# Minibinder design against an XRE family regulator

The target is a DNA-binding XRE family transcriptional regulator from Rhodobacterales.

Target sequence: MRPDIILTPSDLAHVLKRRRKEFGVRQEELAGLFALSRFTVIAAESGEGDPKLSTVLKLVEALGLRLVAIPNVVADRLVLPDPPPPPPDHVDVDDADWEIGEGPQ

Starting binder: MSEEEKRREVERIRRIAESVIARARRRGNDEGALLFLRQPAEHLARDGPSADLVRRAEESGDLDEVLEIILEIARQ

Predicted starting complex, target first:
Amino acid sequence: MRPDIILTPSDLAHVLKRRRKEFGVRQEELAGLFALSRFTVIAAESGEGDPKLSTVLKLVEALGLRLVAIPNVVADRLVLPDPPPPPPDHVDVDDADWEIGEGPQ
Amino acid sequence: MSEEEKRREVERIRRIAESVIARARRRGNDEGALLFLRQPAEHLARDGPSADLVRRAEESGDLDEVLEIILEIARQ
């Protein structure tokens, strides 16, 4: 497993979305199991908001992650070669930027 | 929370967890669902006497068993 460096809301959004997709969980399901609004999950995954720290911590925990604080010179040495490319925005039927995917095709 | 509100909340959690499990089964990803469902179990058990139930959910390899453990935690 390789660490992700989070410096911006966009970085956070990318990590949260990828992790949720790895579990195969819908945004509405994540929201419902952790007592978050669906808008909160959508906004955090959009990368355009400024989510409250309490929301960030809930989402990180909900997706089986931890926030750690390390000096940047250490973090720069932890970046492993070849992080996976971001998922293409145009091909995932279970994940739409503004639309909920439906069940079986 | 009233008993009726609690029952509705437990049923809501059941419905969502069943959807996650059904999708995992269709995709052959039971392991992913097992790893994910630990998180709602721990979340629901926070502040309660459910530590044994959380451990049992984490050790289970059976999604039906994990579902029932999550619902038992939610009822408490």

Every structure and effect on binding described here comes from computation, not experiment.

## Helix 1 and the target's Glu29

The first variant puts arginine in place of the binder's Val20, which rests against target Glu29, and phenylalanine in place of His43, which lies on target Phe34. The pair seems strongly unfavorable to predicted binding. Arg20 reaches the target's Phe23–Gly24 backbone and Asp89, and Phe43 adds target Lys58, but the binder's Phe36 loses target Leu30. The new contacts may come at the expense of hydrophobic fit.

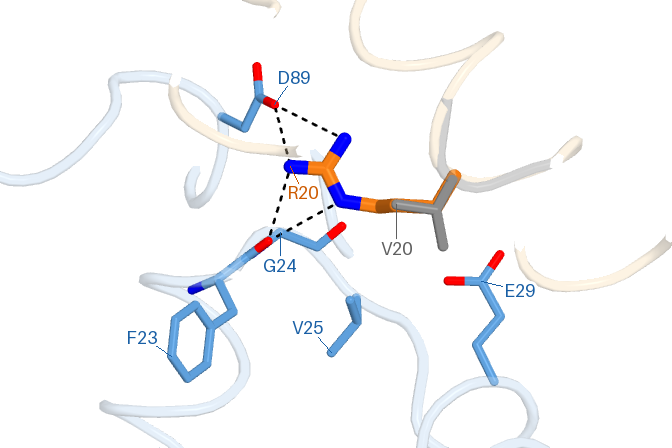
Arginine in place of Val20 near target Phe23, Gly24, Glu29 and Asp89, with the old side chain gray, the new one orange and target residues blue. Here and below, any dashes link polar atoms that lie close in one sampled model; some don't hold up in repeat predictions, and the text doesn't count them.

Next, lysine goes in place of the binder's Ile16, which covers target Glu29, Gly32 and Leu33, and leucine in place of Arg27, which grazes target Gly24. Predicted affinity is maintained relative to the running best, still the starting design. Lys16 keeps the old contacts, probably through its long hydrocarbon stem, and adds a salt bridge to target Glu28 without evident benefit.

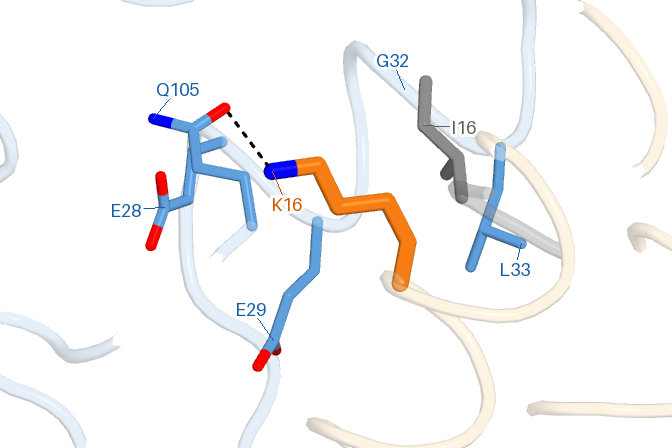
Lysine in place of Ile16, with target Glu28, Glu29, Gly32, Leu33 and Gln105.

The binder's Arg12 hydrogen-bonds to the backbone of target Gly32, while its Leu35 only brushes target Phe23. Introducing asparagine in place of Arg12 and methionine in place of Leu35 is predicted to leave binding intact. Asn12 has no stable partner and Met35 remains marginal, so the hydrogen bond looks dispensable.

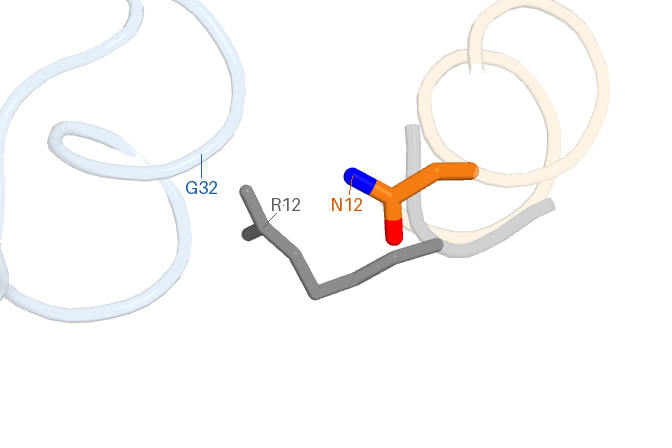
Asparagine in place of Arg12, with target Gly32.

## Helix 2 and its neighbors around the target's Phe23

Leucine in place of the binder's Gln39, which touches target Phe34, Ala62 and Gly64, gives a better predicted binder and becomes the running best. Leu39 sits against target Phe23, Leu63 and Gly64. This mostly nonpolar patch probably suits a hydrocarbon side chain better than an amide, which gives up bonds to water on burial.

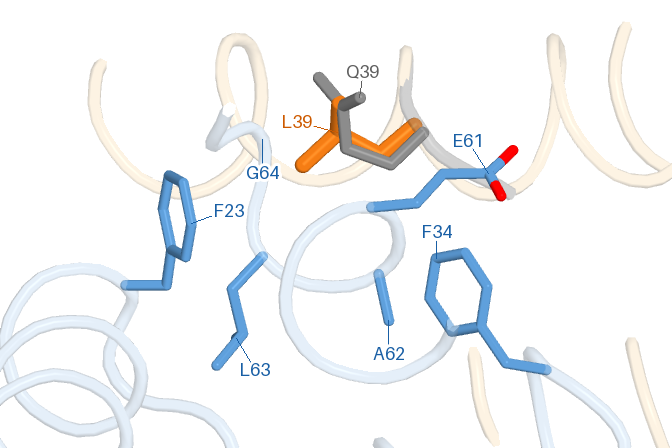
Leucine in place of Gln39, with target Phe23, Phe34, Ala62, Leu63 and Gly64.

The following variant has alanine in place of the binder's Ser19, a hydrogen-bond partner of target Glu29, and proline in place of Leu35, at the edge of target Phe23. With these, predicted affinity falls steeply. Ala19 cannot make the bond, and Pro35 stays peripheral. Proline lacks the backbone NH that a helix relies on, so distortion of helix 2 is plausible, though neither mutation is tested alone.

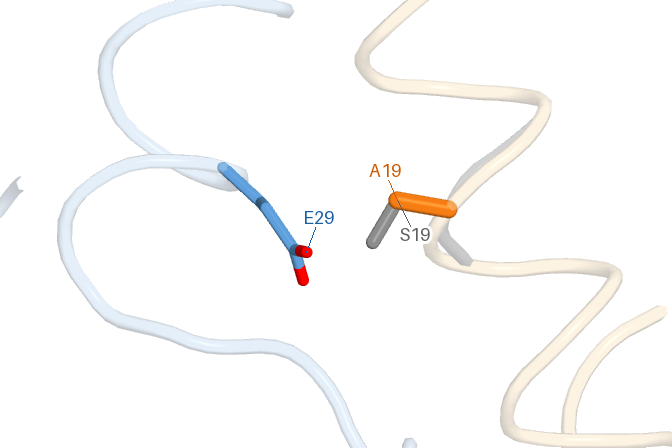
Alanine in place of Ser19, with target Glu29.

The binder's Arg23 forms a salt bridge with target Glu29 and a hydrogen bond to the target's Gly24 backbone; its Leu39 occupies the patch by target Leu63. If you put methionine in place of Arg23 and alanine in place of Leu39, predicted binding goes down sharply. Met23 makes neither polar bond, Ala39 reaches only target Ala62, and the binder's Phe36 loses target Phe34. Either mutation could be responsible.

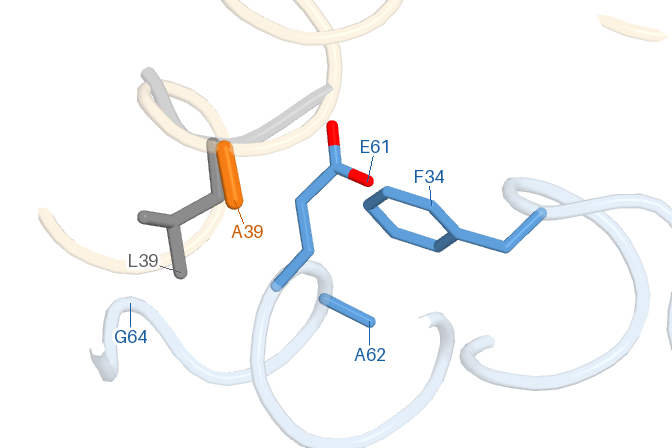
Alanine in place of Leu39, with target Phe34, Glu61, Ala62 and Gly64.

Valine in place of the binder's Ile16, which spans target Glu29, Gly32 and Leu33, comes with leucine in place of Phe36, which nestles among target Phe23, Val25, Leu30, Leu33 and Phe34. The combination appears highly unfavorable to computed binding. The binder shifts, with Val16 losing target Gly32 and Leu36 losing target Leu30 and Phe34. The smaller side chains probably underfill the interface.

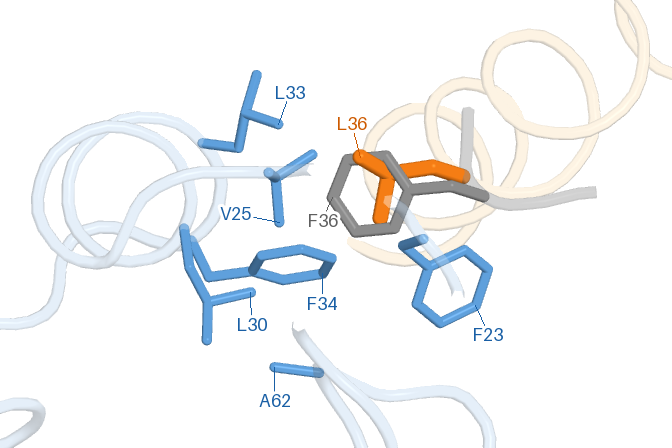
Leucine in place of Phe36, with target Phe23, Val25, Leu30, Leu33 and Phe34.

Another variant carries valine in place of the binder's Gly32, just within reach of target Phe23, and isoleucine in place of His43, on target Phe34. Modelled affinity decreases greatly against the running best. Val32 meets target Phe23 and Ile43 adds target Glu61, but the binder's Pro40 loses target Leu33. These branched side chains may seat helix 2 poorly, though the contacts hardly explain so large a drop.

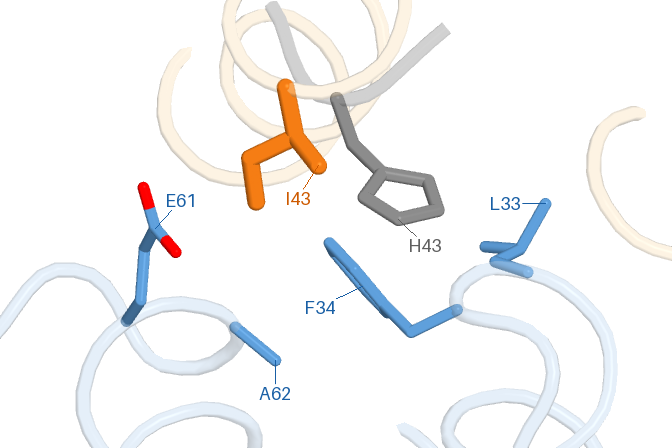
Isoleucine in place of His43, with target Leu33, Phe34, Glu61 and Ala62.

The binder's Ser19 and Arg23 both bond to target Glu29. Introducing lysine in place of each is expected to lower binding. Lys19 makes only glancing contact with that glutamate, while Lys23 keeps the salt bridge and backbone hydrogen bond but no longer lies against target Arg26. Extra positive charge near that arginine may also be unwelcome.

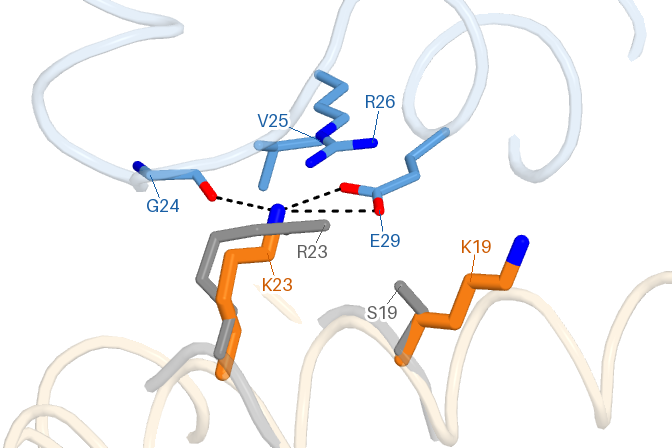
Lysines in place of Ser19 and Arg23, with target Gly24, Val25, Arg26 and Glu29.

## The pocket around the binder's Phe36

Lysine in place of the binder's Arg12, which bonds to target Gly32, and tyrosine in place of Phe36, in the hydrophobic pocket, make a worse predicted binder. Lys12 loses the hydrogen bond, and Tyr36 loses target Leu30 and Phe34. Since Arg12 was replaced earlier without evident cost, the likelier cause is a hydroxyl that fits this nonpolar pocket poorly.

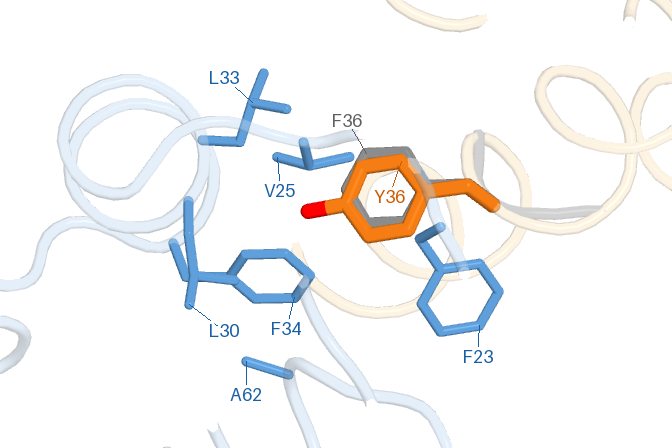
Tyrosine in place of Phe36, with target Phe23, Val25, Leu30, Leu33 and Phe34.

With methionine in place of both the binder's Ile16, beside target Leu33, and its pocket residue Phe36, computed affinity falls. Met16 retains the old contacts and adds target Glu28, whereas Met36 misses target Leu30 and Phe34. A flexible chain seems a poor substitute for the broad, flat ring.

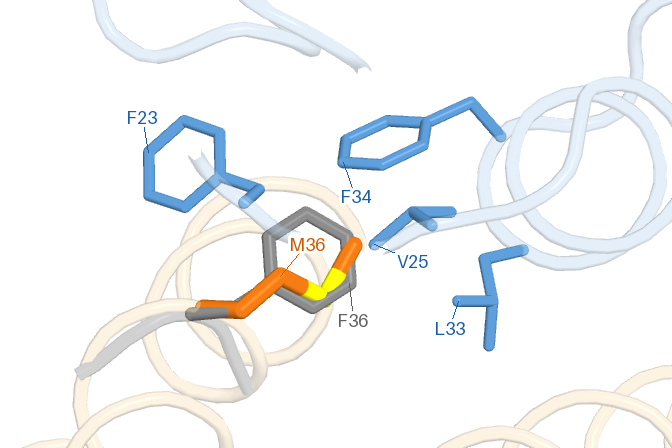
Methionine in place of Phe36, with target Phe23, Val25, Leu33 and Phe34.

If you combine arginine in place of the binder's Val20, next to target Glu29, with tyrosine in place of Phe36 in the pocket, predicted binding goes far down. Arg20 again reaches target Asp89, and Tyr36 again lacks target Leu30 and Phe34. The loss exceeds that of the previous tyrosine variant, suggesting that Arg20 carries its own cost despite its salt bridge.

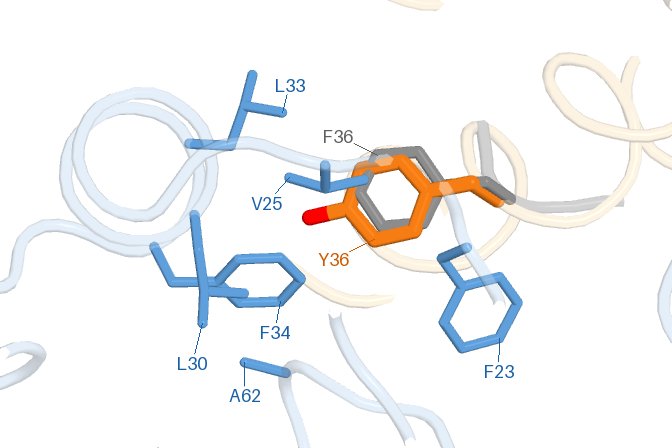
Tyrosine in place of Phe36 in the Arg20 variant, with target Phe23, Val25, Leu30, Leu33 and Phe34.

## The target's Leu33 and Phe34

Isoleucine goes in place of the binder's Val20, against target Glu29, and tyrosine in place of His43, against target Phe34. The pair appears favorable to predicted binding, and both join Leu39 in the running best. Ile20 extends to target Val25. Tyr43 contacts target Phe34 and Lys58, hydrogen-bonding to the former's backbone and to the lysine. Added nonpolar contact and a hydroxyl with partners could both contribute.

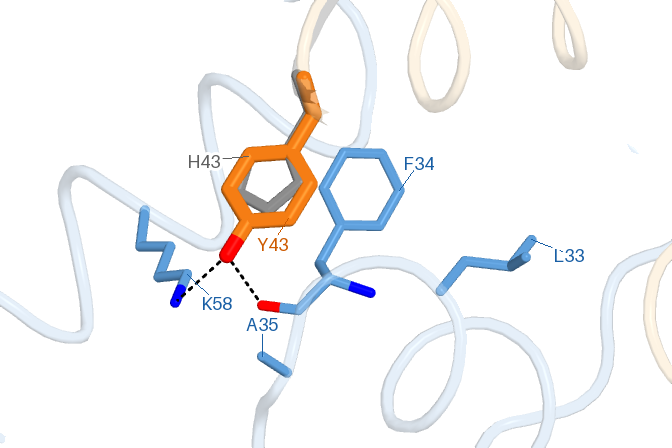
Tyrosine in place of His43, with target Leu33, Phe34, Ala35 and Lys58.

The next variant has phenylalanine in place of both the binder's Leu35, which skims target Phe23, and Leu39, by target Phe23, Leu63 and Gly64. Expected affinity holds at the level of the running best. Phe35 engages target Phe23 and Phe39 adds target Ala62, but the binder's Phe36 loses target Phe34, perhaps cancelling the gains.

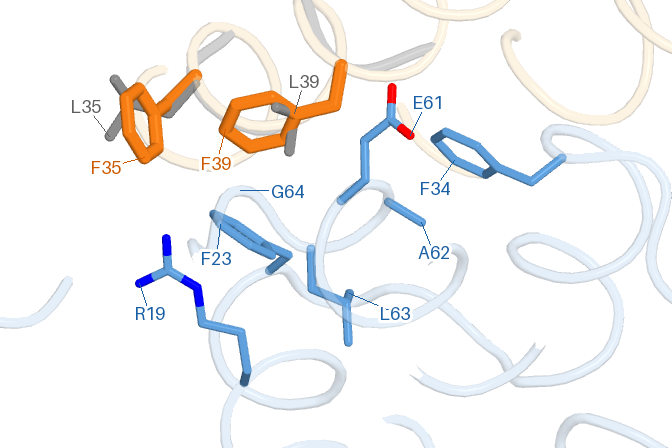
Phenylalanines in place of Leu35 and Leu39, with target Phe23, Phe34, Ala62, Leu63 and Gly64.

The binder's Ala17 has no lasting target contact, and its Pro40 lies on target Leu33 and Phe34. Introducing leucine in place of Ala17 and valine in place of Pro40 is predicted to raise binding, and both are carried forward. Val40 keeps proline's contacts, while Leu17 and the binder's Ile13 now reach target Leu33. Fuller burial of that leucine may help, as may removing a proline from helix 2.

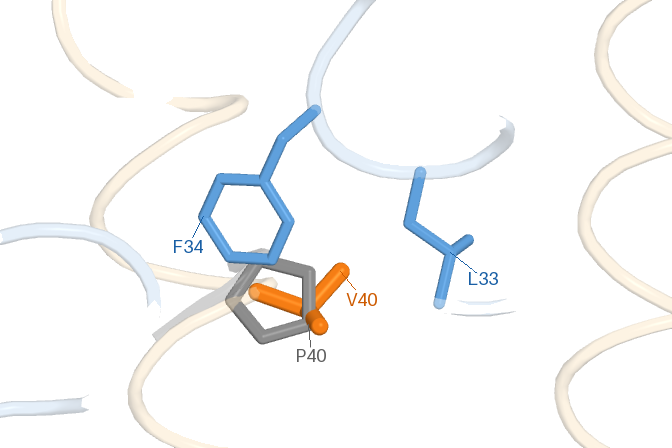
Valine in place of Pro40, with target Leu33 and Phe34.

Valine in place of the binder's Leu44, which only grazes target Leu33, brings no real change in predicted binding. Val44 makes no consistent contact, and target Leu33 trades the binder's Ile13 for its Tyr43. Position 44 appears peripheral.

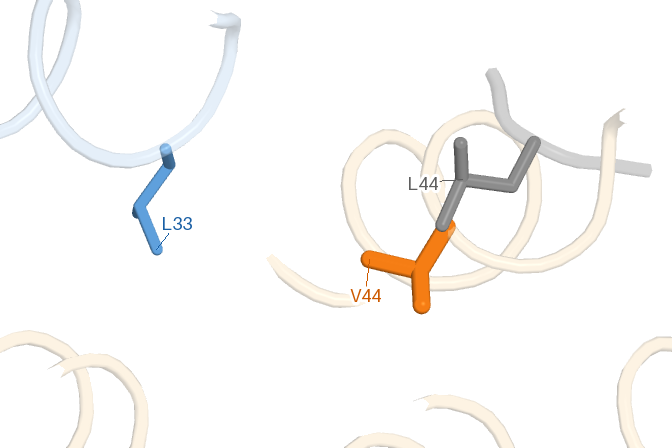
Valine in place of Leu44, with target Leu33.

With leucine in place of the binder's Ile13, on target Leu33, and glutamate in place of Phe36, in the pocket, modelled affinity falls. Leu13 retains only faint contact, and Glu36 loses target Leu30 and Leu33. Putting a carboxylate among nonpolar residues is probably costly, though the mutations are not separated.

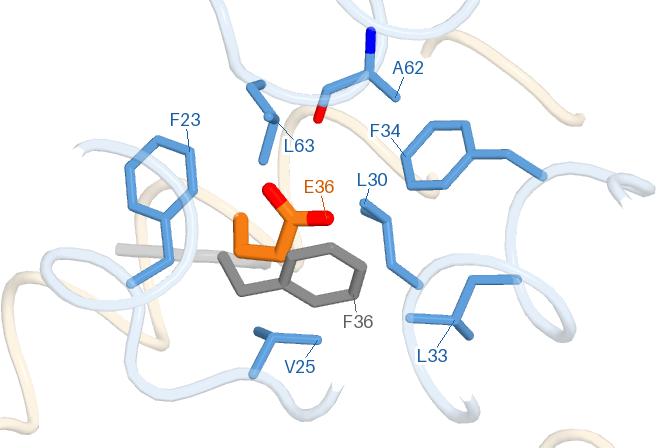
Glutamate in place of Phe36, with target Phe23, Val25, Leu30, Leu33 and Phe34.

## The rim of the interface

If you put threonine in place of the binder's Arg12, bonded to target Gly32, and methionine in place of the binder's own Gly32, which brushes target Glu22 and Phe23, predicted binding stays put. Thr12 leaves the interface. Met32 settles against those target residues as the binder's Leu35 loses target Phe23, so one contact may simply replace another.

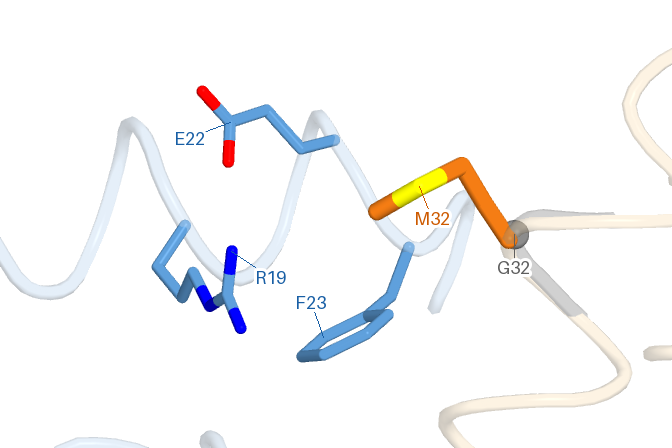
Methionine in place of the binder's Gly32, with target Arg19, Glu22 and Phe23.

Aspartate in place of the binder's Ser19, which hydrogen-bonds to target Glu29, seems inconsequential for computed binding. The bond gives way to neighboring negative charges without evident penalty. Serine therefore looks dispensable, which points toward the accompanying Pro35 and Lys23 in the earlier losses, without clearing alanine or lysine at position 19.

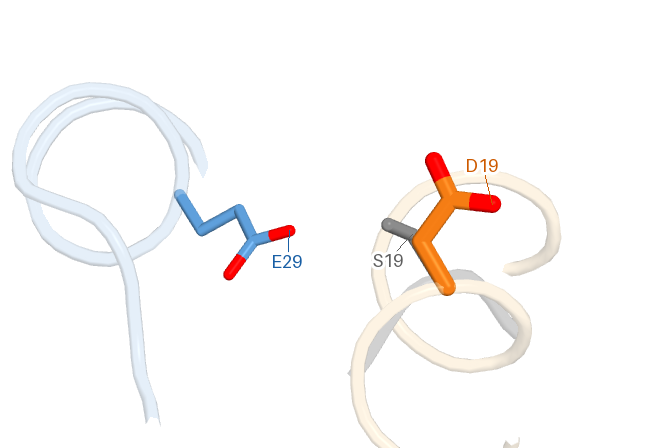
Aspartate in place of Ser19, with target Glu29.

## What this target wants from a binder

The best design overall carries Leu17, Ile20, Leu39, Val40 and Tyr43. It is predicted to bind far better than the start, with a confidently modelled interface.

Final binder: MSEEEKRREVERIRRILESIIARARRRGNDEGALLFLRLVAEYLARDGPSADLVRRAEESGDLDEVLEIILEIARQ

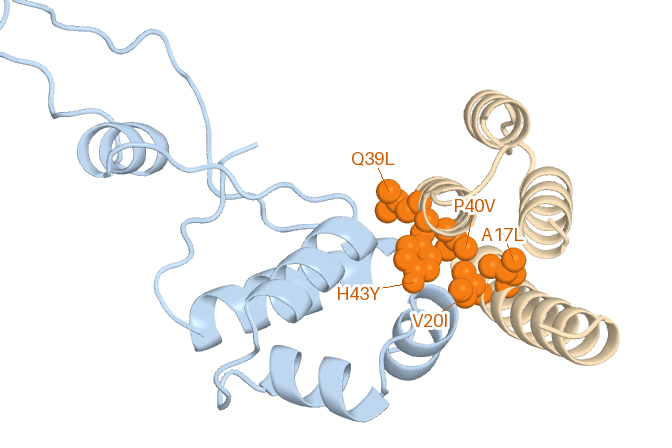
The final complex, with the target pale blue, the binder pale orange and side chains that differ from the start as orange spheres.

The predictions favor a hydrophobic center built on the binder's Phe36, among target Phe23, Val25, Leu30, Leu33 and Phe34. Every variant that replaces it fares worse and loses its Leu30 contact, although each carries another mutation too.

Around that center, they favor leucine at binder position 39, the only gain traced to a single mutation, with phenylalanine apparently tolerated. Leu17 with Val40 helps cover target Leu33, and Ile20 with Tyr43 extends the interface toward target Val25 and the Phe34 backbone. Tyr43's bond to target Lys58 is absent from the final model. A long side chain at binder position 16 and Arg23, paired with target Glu29, are worth keeping, while positions 12, 27 and 44 look permissive.

The predictions argue against smaller or polar residues at binder position 36 and against arginine at 20. On evidence from paired mutations, they also disfavor proline at 35, alanine at 39, and Val32 combined with Ile43. New salt bridges at the rim bring no predicted gain in these variants; close nonpolar fit appears to matter more.